# Shaping an antibody interface with PqqD

The target is coenzyme PQQ synthesis protein D (PqqD) from Microbacterium. Its binding site spans an exposed strand, neighbouring helices and their connecting loops. The binder is an antibody Fv, with VH and VL each numbered sequentially.

Target sequence: MSGYRISPHTAWIEASEHDGPDHVVWAAHLGSGAQFEFTDTGWLIWMLLSDGIGDARALATELARIHAELGAEASRSPFDESTVSAFLADLLADGLVVIDV

Starting design: VH: QVQLVESGGGVVRPGRSLRLSCAASGFTLSNYPMNWVRQAPGKGLEWVAYINNLGDEKYYRDSVKGRFTISRDDSKNTLYLQMNSLRTEDTAVYYCARLPHLFPVTRLDGYDLDVWGLGTTVTVSS VL: DIVMTQSPLSLSVTPGEPASISCRSSQSLLLLMDSNSLDWYLQKPGHSPQLLIYLASNRASGVPDRFSGSGSGTEYTLKISRVEAEDVGVYYCMQNLELPITFGQGTKLEIK

In silico complex, binder last:
Amino acid sequence: MSGYRISPHTAWIEASEHDGPDHVVWAAHLGSGAQFEFTDTGWLIWMLLSDGIGDARALATELARIHAELGAEASRSPFDESTVSAFLADLLADGLVVIDV
Amino acid sequence: QVQLVESGGGVVRPGRSLRLSCAASGFTLSNYPMNWVRQAPGKGLEWVAYINNLGDEKYYRDSVKGRFTISRDDSKNTLYLQMNSLRTEDTAVYYCARLPHLFPVTRLDGYDLDVWGLGTTVTVSS
Amino acid sequence: DIVMTQSPLSLSVTPGEPASISCRSSQSLLLLMDSNSLDWYLQKPGHSPQLLIYLASNRASGVPDRFSGSGSGTEYTLKISRVEAEDVGVYYCMQNLELPITFGQGTKLEIK
């Protein structure tokens, strides 16, 4: 099973460290110049990726744990492996992440 | 350019079968959960079926359970809806769709968060 | 099943004037802190649905600034600050928190 990691061609910062809002990441693809803003749950999954959690199942598990810790009452976690895999595939297609071998 | 194109619609009598196809281009279909959504003439949108990205979980609206089967062929990058025992109330435009994800991201240069096909018309009439 | 209720079902607006559409869910759509699993679509006449707003408040790429979404929990609003002729069509809210995925009844927007 392949994991993902942030591409070396991705520059990113937490907005709060640069006079921006909390729970926001600003990212850019250095090759294409495409710019991205990740907020809320998008910020959270990016920070988990930046911490080295790049496997979709592991990401989904950690997201589900955080969701439960905040007292969520959903009948199941909306953060399953399938949902996470789809987002990672989008990030891969955008060149923001690479497959971690 | 990401795209979904449905085909296989037509006019059939009640009790007959149709198989809808949805060809995906510009993305790998098996990386995403996929849905069929329909719209009866002059009516609103109605979800029909779901398949997860692994293909091992499938869900259907109650009115089509046991009659419709969602599937895909990863080698052809194509989603299917097998529709058996068709009824007049199944008459609709059928869309295949990749729906938005749960992770907010704003792209300054544009990005397709969702993809809908053009739709294919199924008419079930006697 | 989560029931989605839109109001109004029909709306007639003078060009340049604001419009507002509400959507109510039978249960909370909250995912986390500020993310709610509520999307807004516009279906223009003769076209497939087009995403406007996802997760309650996030504009899809290419959607004009005059569209904004707000709300949380069980109550959501789509606002158009200045309606234009190209905005005509049927607006749907959709929840994707739980299966079955459900839509509101639709709101038809017309120009006076």

Every structure and change in binding here comes from computation, not measurement. Each design is built on the running best and compared with it.

## CDR-H3 and its neighbours

Design 1 makes the substitution VH L108P. The leucine rests against target Q35 and shares a backbone hydrogen bond with it. Does proline reduce the binder's predicted hold on the target?

Result: No, the modelled hold becomes much firmer, and this design becomes the running best. Proline gives up the hydrogen bond and lies against target A34 and F36. Its rigid ring may set the loop in a shape that suits the strand.

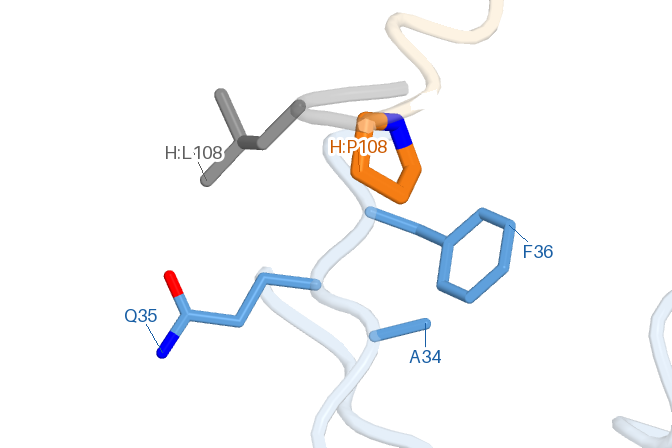
VH L108P beside target A34, Q35 and F36, with the old side chain gray, the new one orange and target residues blue. Throughout, dashed lines are the polar contacts of just the one model drawn; the discussion ignores those that don't recur across predictions.

Design 2 combines VH L102P and VL L97Y. Both leucines touch target P78, and VH L102 also meets target F79 and T83. Is predicted binding enhanced?

Result: Yes, and both substitutions join the running best. Proline retains target F79, T83 and a backbone hydrogen bond to T41. Tyrosine touches target A74 and hydrogen-bonds to H67. Either loop stiffening or tyrosine's polar reach could be responsible.

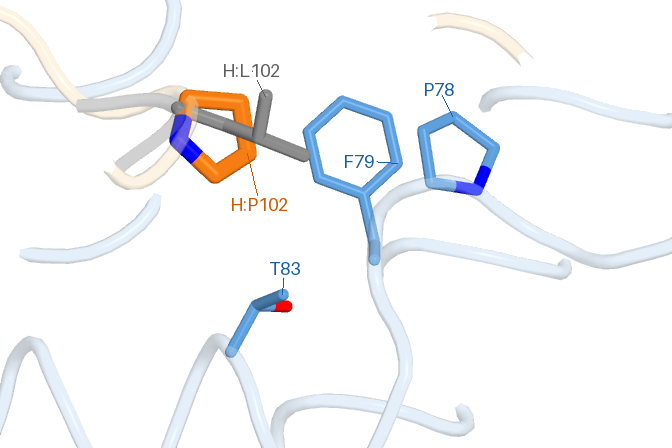
VH L102P beside target P78, F79 and T83.

Design 3 pairs VH Y59D with VH R107H. The tyrosine grazes target R76, while the arginine lies on target F36 and forms a salt bridge with D94. Is this variant a weaker or stronger partner in the model?

Result: Apparently neither, so the running best stands. Aspartate finds no stable partner, and histidine keeps only target F36, suggesting that the salt bridge is dispensable.

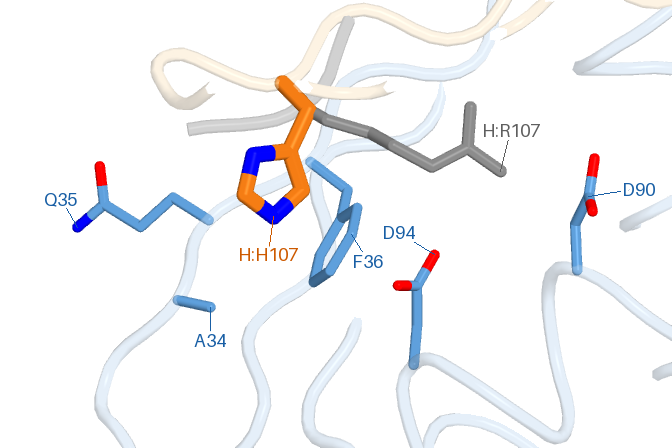
VH R107H near target F36, D90 and D94.

## CDR-L1 and the VH loops

Design 4 introduces VL M33F. The methionine nestles among target H23, D40, T41, W43 and L44. Is phenylalanine predicted to strengthen or weaken binding?

Result: Neither; predicted binding stays about the same, and methionine remains. The ring reaches the same patch except for target T41, so one large hydrophobic side chain seems able to replace another.

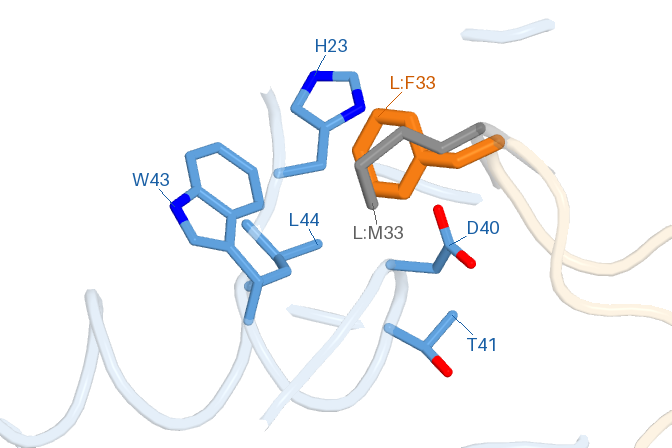
VL M33F among target H23, D40, T41, W43 and L44.

Design 5 makes VH V105I and VL M33D. The valine contacts target F38, and the methionine covers the patch around target W43. Is the pair expected to increase affinity?

Result: No; a large decrease is expected, and neither is kept. Isoleucine adds target F87. Aspartate hydrogen-bonds to target T41 but abandons H23, W43 and L44. Lost hydrophobic cover and an acid beside target D40 are plausible causes, though isoleucine may contribute.

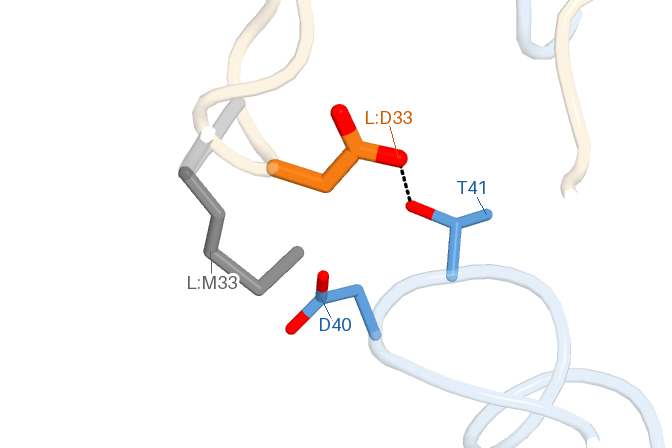
VL M33D near target D40 and T41, with the old binder laid onto the new pose.

Design 6 combines VL M33H and VL D34Y. The methionine occupies that same patch, and the aspartate sits near the like charge of target D40. Would the pair be worth keeping for binding?

Result: No, predicted binding declines. Histidine moves to target L70, while tyrosine takes over target H23, D40 and W43. Removing the repulsion apparently fails to make up for losing methionine's fit.

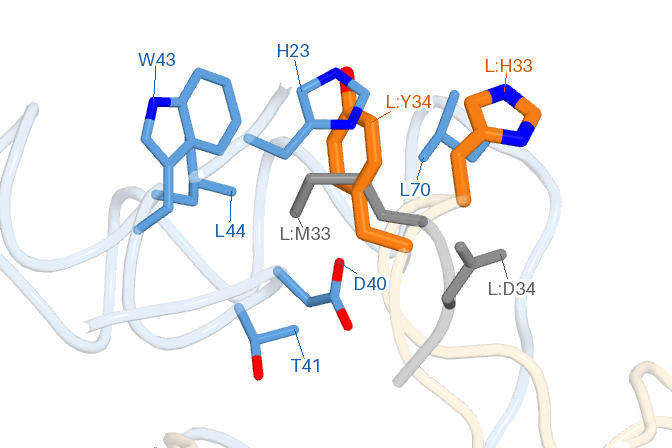
VL M33H and D34Y near target H23, D40, W43 and L70.

Design 7 makes VL L31T. The leucine leans on target P78 and F79. Does threonine loosen the predicted hold?

Result: Yes, the modelled hold is greatly reduced, and leucine stays. The variant cannot be placed reliably, so its contacts are unknown. Threonine may be too short and polar for these nonpolar rings.

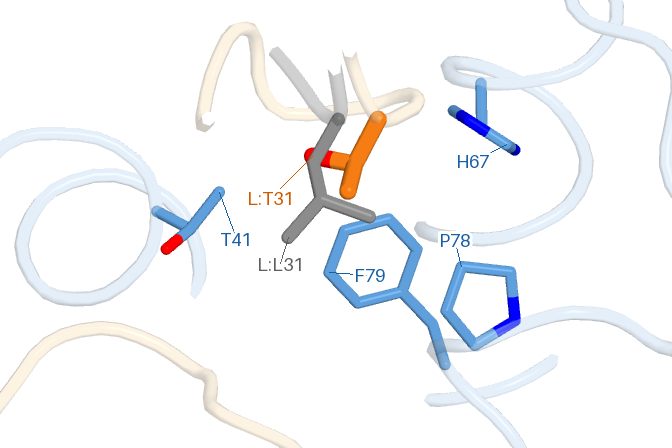
VL L31T near target P78 and F79, with the variant laid onto the earlier design's pose.

Design 8 pairs VH Y32I with VL L31K. The tyrosine touches target A86 and hydrogen-bonds to D90, and the leucine meets target P78 and F79. Does the pair enhance computed binding?

Result: No, it is sharply diminished, and the pair is dropped. Lysine still reaches both rings, but isoleucine only brushes target A86 and lacks the hydrogen bond. That loss, or a charge against a nonpolar surface, may outweigh a new salt bridge from VH R98 to target D90.

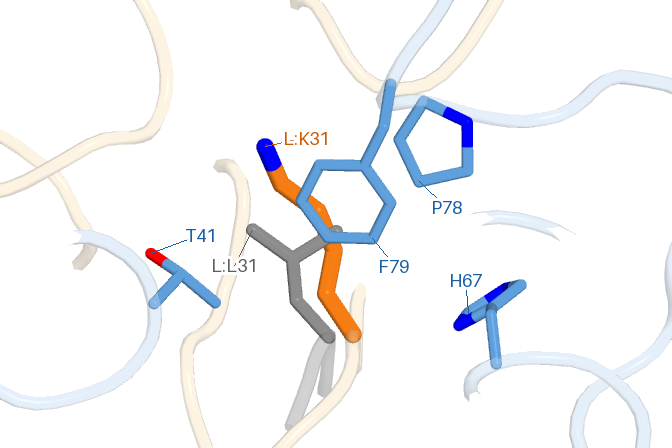
VL L31K near target T41, H67, P78 and F79.

Design 9 makes VH Y32L and VL D34G, replacing the tyrosine bonded to target D90 and the aspartate near target D40. Is the modelled variant a weaker or stronger partner?

Result: Much weaker, it appears, so neither is adopted. CDR-L1 gains backbone hydrogen bonds to target D40, but leucine hardly reaches target D90, and VH N53 leaves target S82. Both designs lacking VH Y32 fare badly, which suggests that it matters, although neither isolates it.

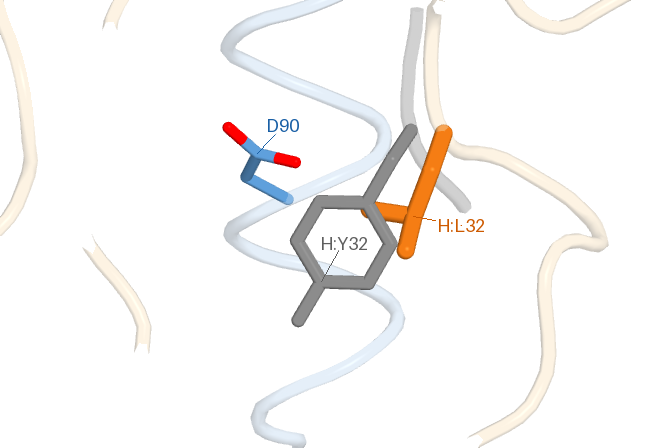
VH Y32L near target D90, with the old binder laid onto the new pose.

## The hydrophobic pocket and its rim

Design 10 combines VH F103W and VH V105A. The phenylalanine sits in a pocket of target T41, G42, I45, L63, F79, V84 and F87, and the valine touches target F38. Is binding predicted to strengthen or weaken?

Result: It is predicted to weaken greatly, and the running best stands. Tryptophan gains target T83 but loses G42 and L63, while alanine still meets target F38. The larger ring may seat less deeply, though the shrunken valine site could also cost packing.

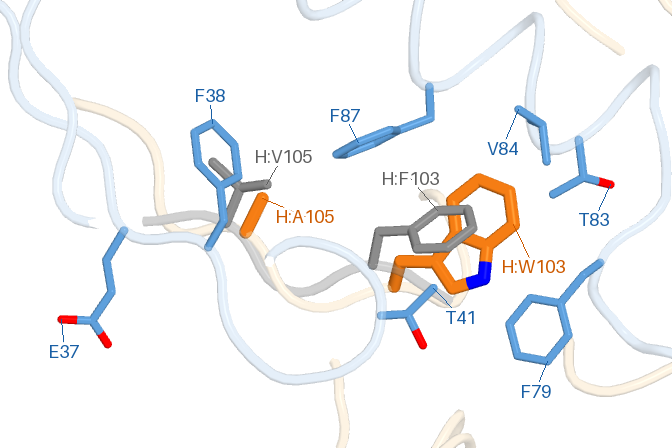
VH F103W and V105A among target F38, T41, F79, V84 and F87.

Design 11 joins VH Y111P to VL M33F. The tyrosine rests against target D90, and the methionine against the patch around target W43. Is affinity expected to increase?

Result: No; little change is expected, and neither is carried forward. Proline only skims target D94, and phenylalanine sits much as in design 4. Since VL M33F alone is also neutral, proline seems tolerated here.

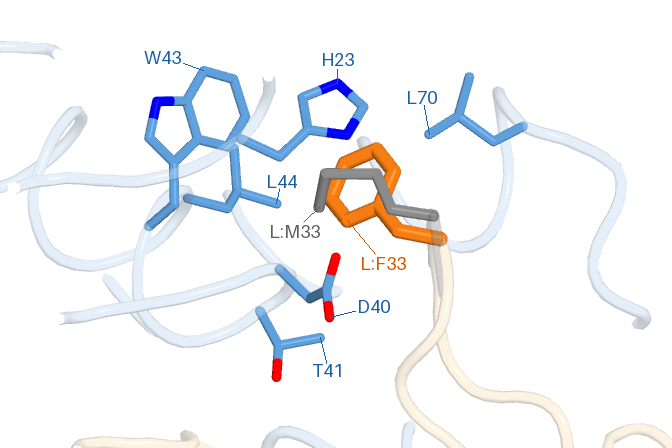
VL M33F near target H23, D40, W43 and L44.

Design 12 makes VH Y111F, removing the hydroxyl from the tyrosine beside target D90. Would it be worth adopting for binding?

Result: No, predicted binding declines steeply. Phenylalanine contacts target P78 instead, suggesting a shifted pose. Proline also lacks a hydroxyl yet is tolerated, so the contacts do not readily explain this result.

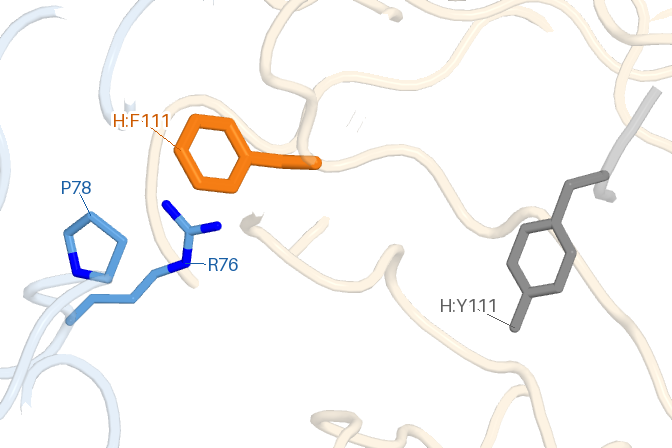
VH Y111F near target R76 and P78, with the old binder laid onto the new pose.

## The target's strand and loops

Design 13 introduces VH T106S. The threonine pairs through its backbone with target E37. Does serine reduce the computed hold?

Result: No, it is essentially unaffected, and threonine stays. Serine preserves the bond and also touches target E37. A main-chain interaction probably has little need of threonine's methyl group.

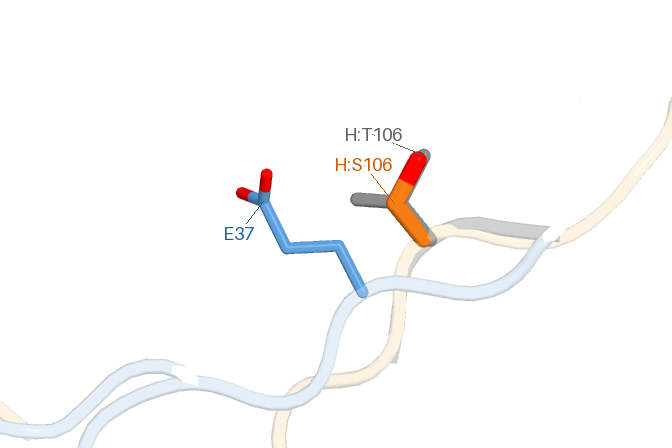
VH T106S beside target E37.

Design 14 makes VH P102L and VL Q27N. The proline touches target F79 and T83, with its backbone bonded to target T41, and the glutamine just reaches target E73. Is predicted binding enhanced?

Result: No, it is essentially unaltered, and neither is kept. Leucine preserves proline's contacts and regains target P78, while asparagine makes no lasting contact. This reversal hints that VL L97Y supplies the gain in design 2, though the accompanying substitution leaves that uncertain.

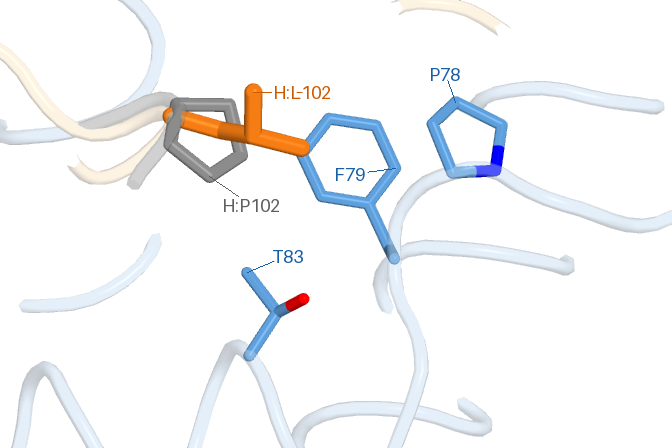
VH P102L beside target P78, F79 and T83.

Design 15 pairs VH P33D with VL Y97F. The proline touches target S82, and the tyrosine lies against target H67 and A74, hydrogen-bonding to the histidine. Is the predicted partnership weaker or stronger?

Result: Far weaker, it appears, and the pair is discarded. Phenylalanine keeps the packing without the hydrogen bond. Aspartate bonds to target S82 but approaches the negative charge of target D80. Either the missing bond or the repulsion could be to blame.

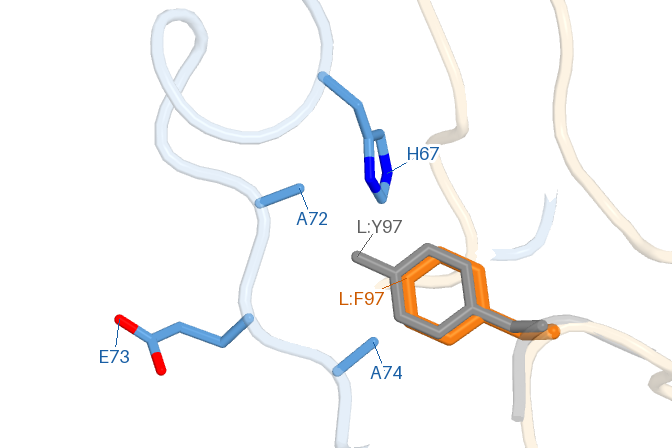
VL Y97F near target H67, A72, E73 and A74.

Design 16 makes VH P108Y. The proline lies against target A34 and F36. Is tyrosine predicted to strengthen or weaken binding?

Result: It is predicted to weaken it greatly, so proline remains. Tyrosine touches target Q35 and F36 and restores the backbone bond to Q35. Leucine and tyrosine both make that bond and both trail proline, suggesting that loop shape matters more.

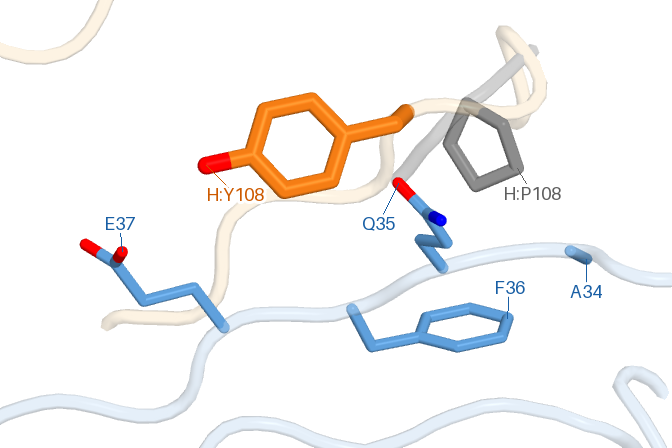
VH P108Y along target A34, Q35, F36 and E37.

Design 17 combines VH H101N and VH P104N. The histidine touches target F87 and hydrogen-bonds to D90. The proline contacts target T41 and pairs with the backbone of T39. Is affinity expected to increase?

Result: Yes, an increase is expected, and both enter the running best. VH N101 only grazes target T83, F87 and D90. VH N104 keeps the pairing, packs against target T39 and adds a backbone hydrogen bond to target T41. A closer fit at the strand's end may explain the gain, but neither substitution is tested alone.

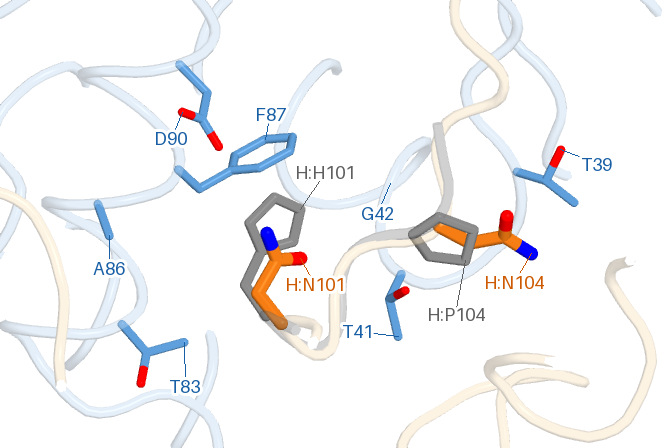
VH P104N and H101N near target T39, T41, F87 and D90.

Design 18 makes VH N104D and VL Y97L. The asparagine engages target T39 and T41. The tyrosine touches target A74 and hydrogen-bonds to H67 and the backbone of E73. Would this pair be worth keeping for binding?

Result: No, predicted binding falls sharply. No dependable pose emerges, so any explanation is tentative. Aspartate may repel nearby target D40, and leucine cannot supply tyrosine's side-chain hydrogen bonds.

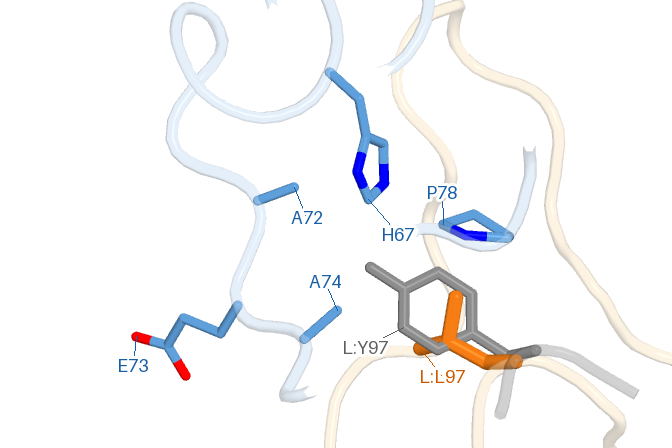
VL Y97L near target H67, E73 and A74, with the variant laid onto the earlier design's pose.

## The whole interface

Design 17 is the overall best, carrying VH H101N, L102P, P104N and L108P with VL L97Y. It is predicted to bind far better than the starting design, and its interface is modelled with confidence.

Final sequence: VH: QVQLVESGGGVVRPGRSLRLSCAASGFTLSNYPMNWVRQAPGKGLEWVAYINNLGDEKYYRDSVKGRFTISRDDSKNTLYLQMNSLRTEDTAVYYCARLPNPFNVTRPDGYDLDVWGLGTTVTVSS VL: DIVMTQSPLSLSVTPGEPASISCRSSQSLLLLMDSNSLDWYLQKPGHSPQLLIYLASNRASGVPDRFSGSGSGTEYTLKISRVEAEDVGVYYCMQNYELPITFGQGTKLEIK

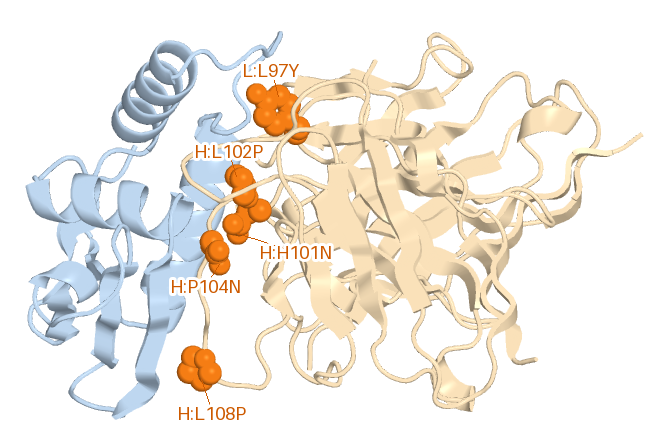
The whole final complex, with the target pale blue, the binder pale orange and side chains that differ from the start as orange spheres.

The predictions favor a CDR-H3 that pairs its backbone with target E37 and T39 while seating VH F103 in the hydrophobic pocket. Proline at VH 108 is the clearest individual gain, and asparagines at VH 101 and 104 are favored together.

Around that core, they favor leucine at VL 31 against target P78 and F79, and methionine or phenylalanine at VL 33 beside target W43. Hydrogen-bonding tyrosines appear preferable at VH 32 and VL 97, though that evidence comes from paired substitutions. VH 102, 106 and 107 seem more forgiving, and VH 111 accepts tyrosine or proline but not phenylalanine.

The predictions argue against polar replacements at VL 31 and 33, against enlarging VH F103 while trimming VH V105, and, more tentatively, against new acidic side chains near target D40 or D80.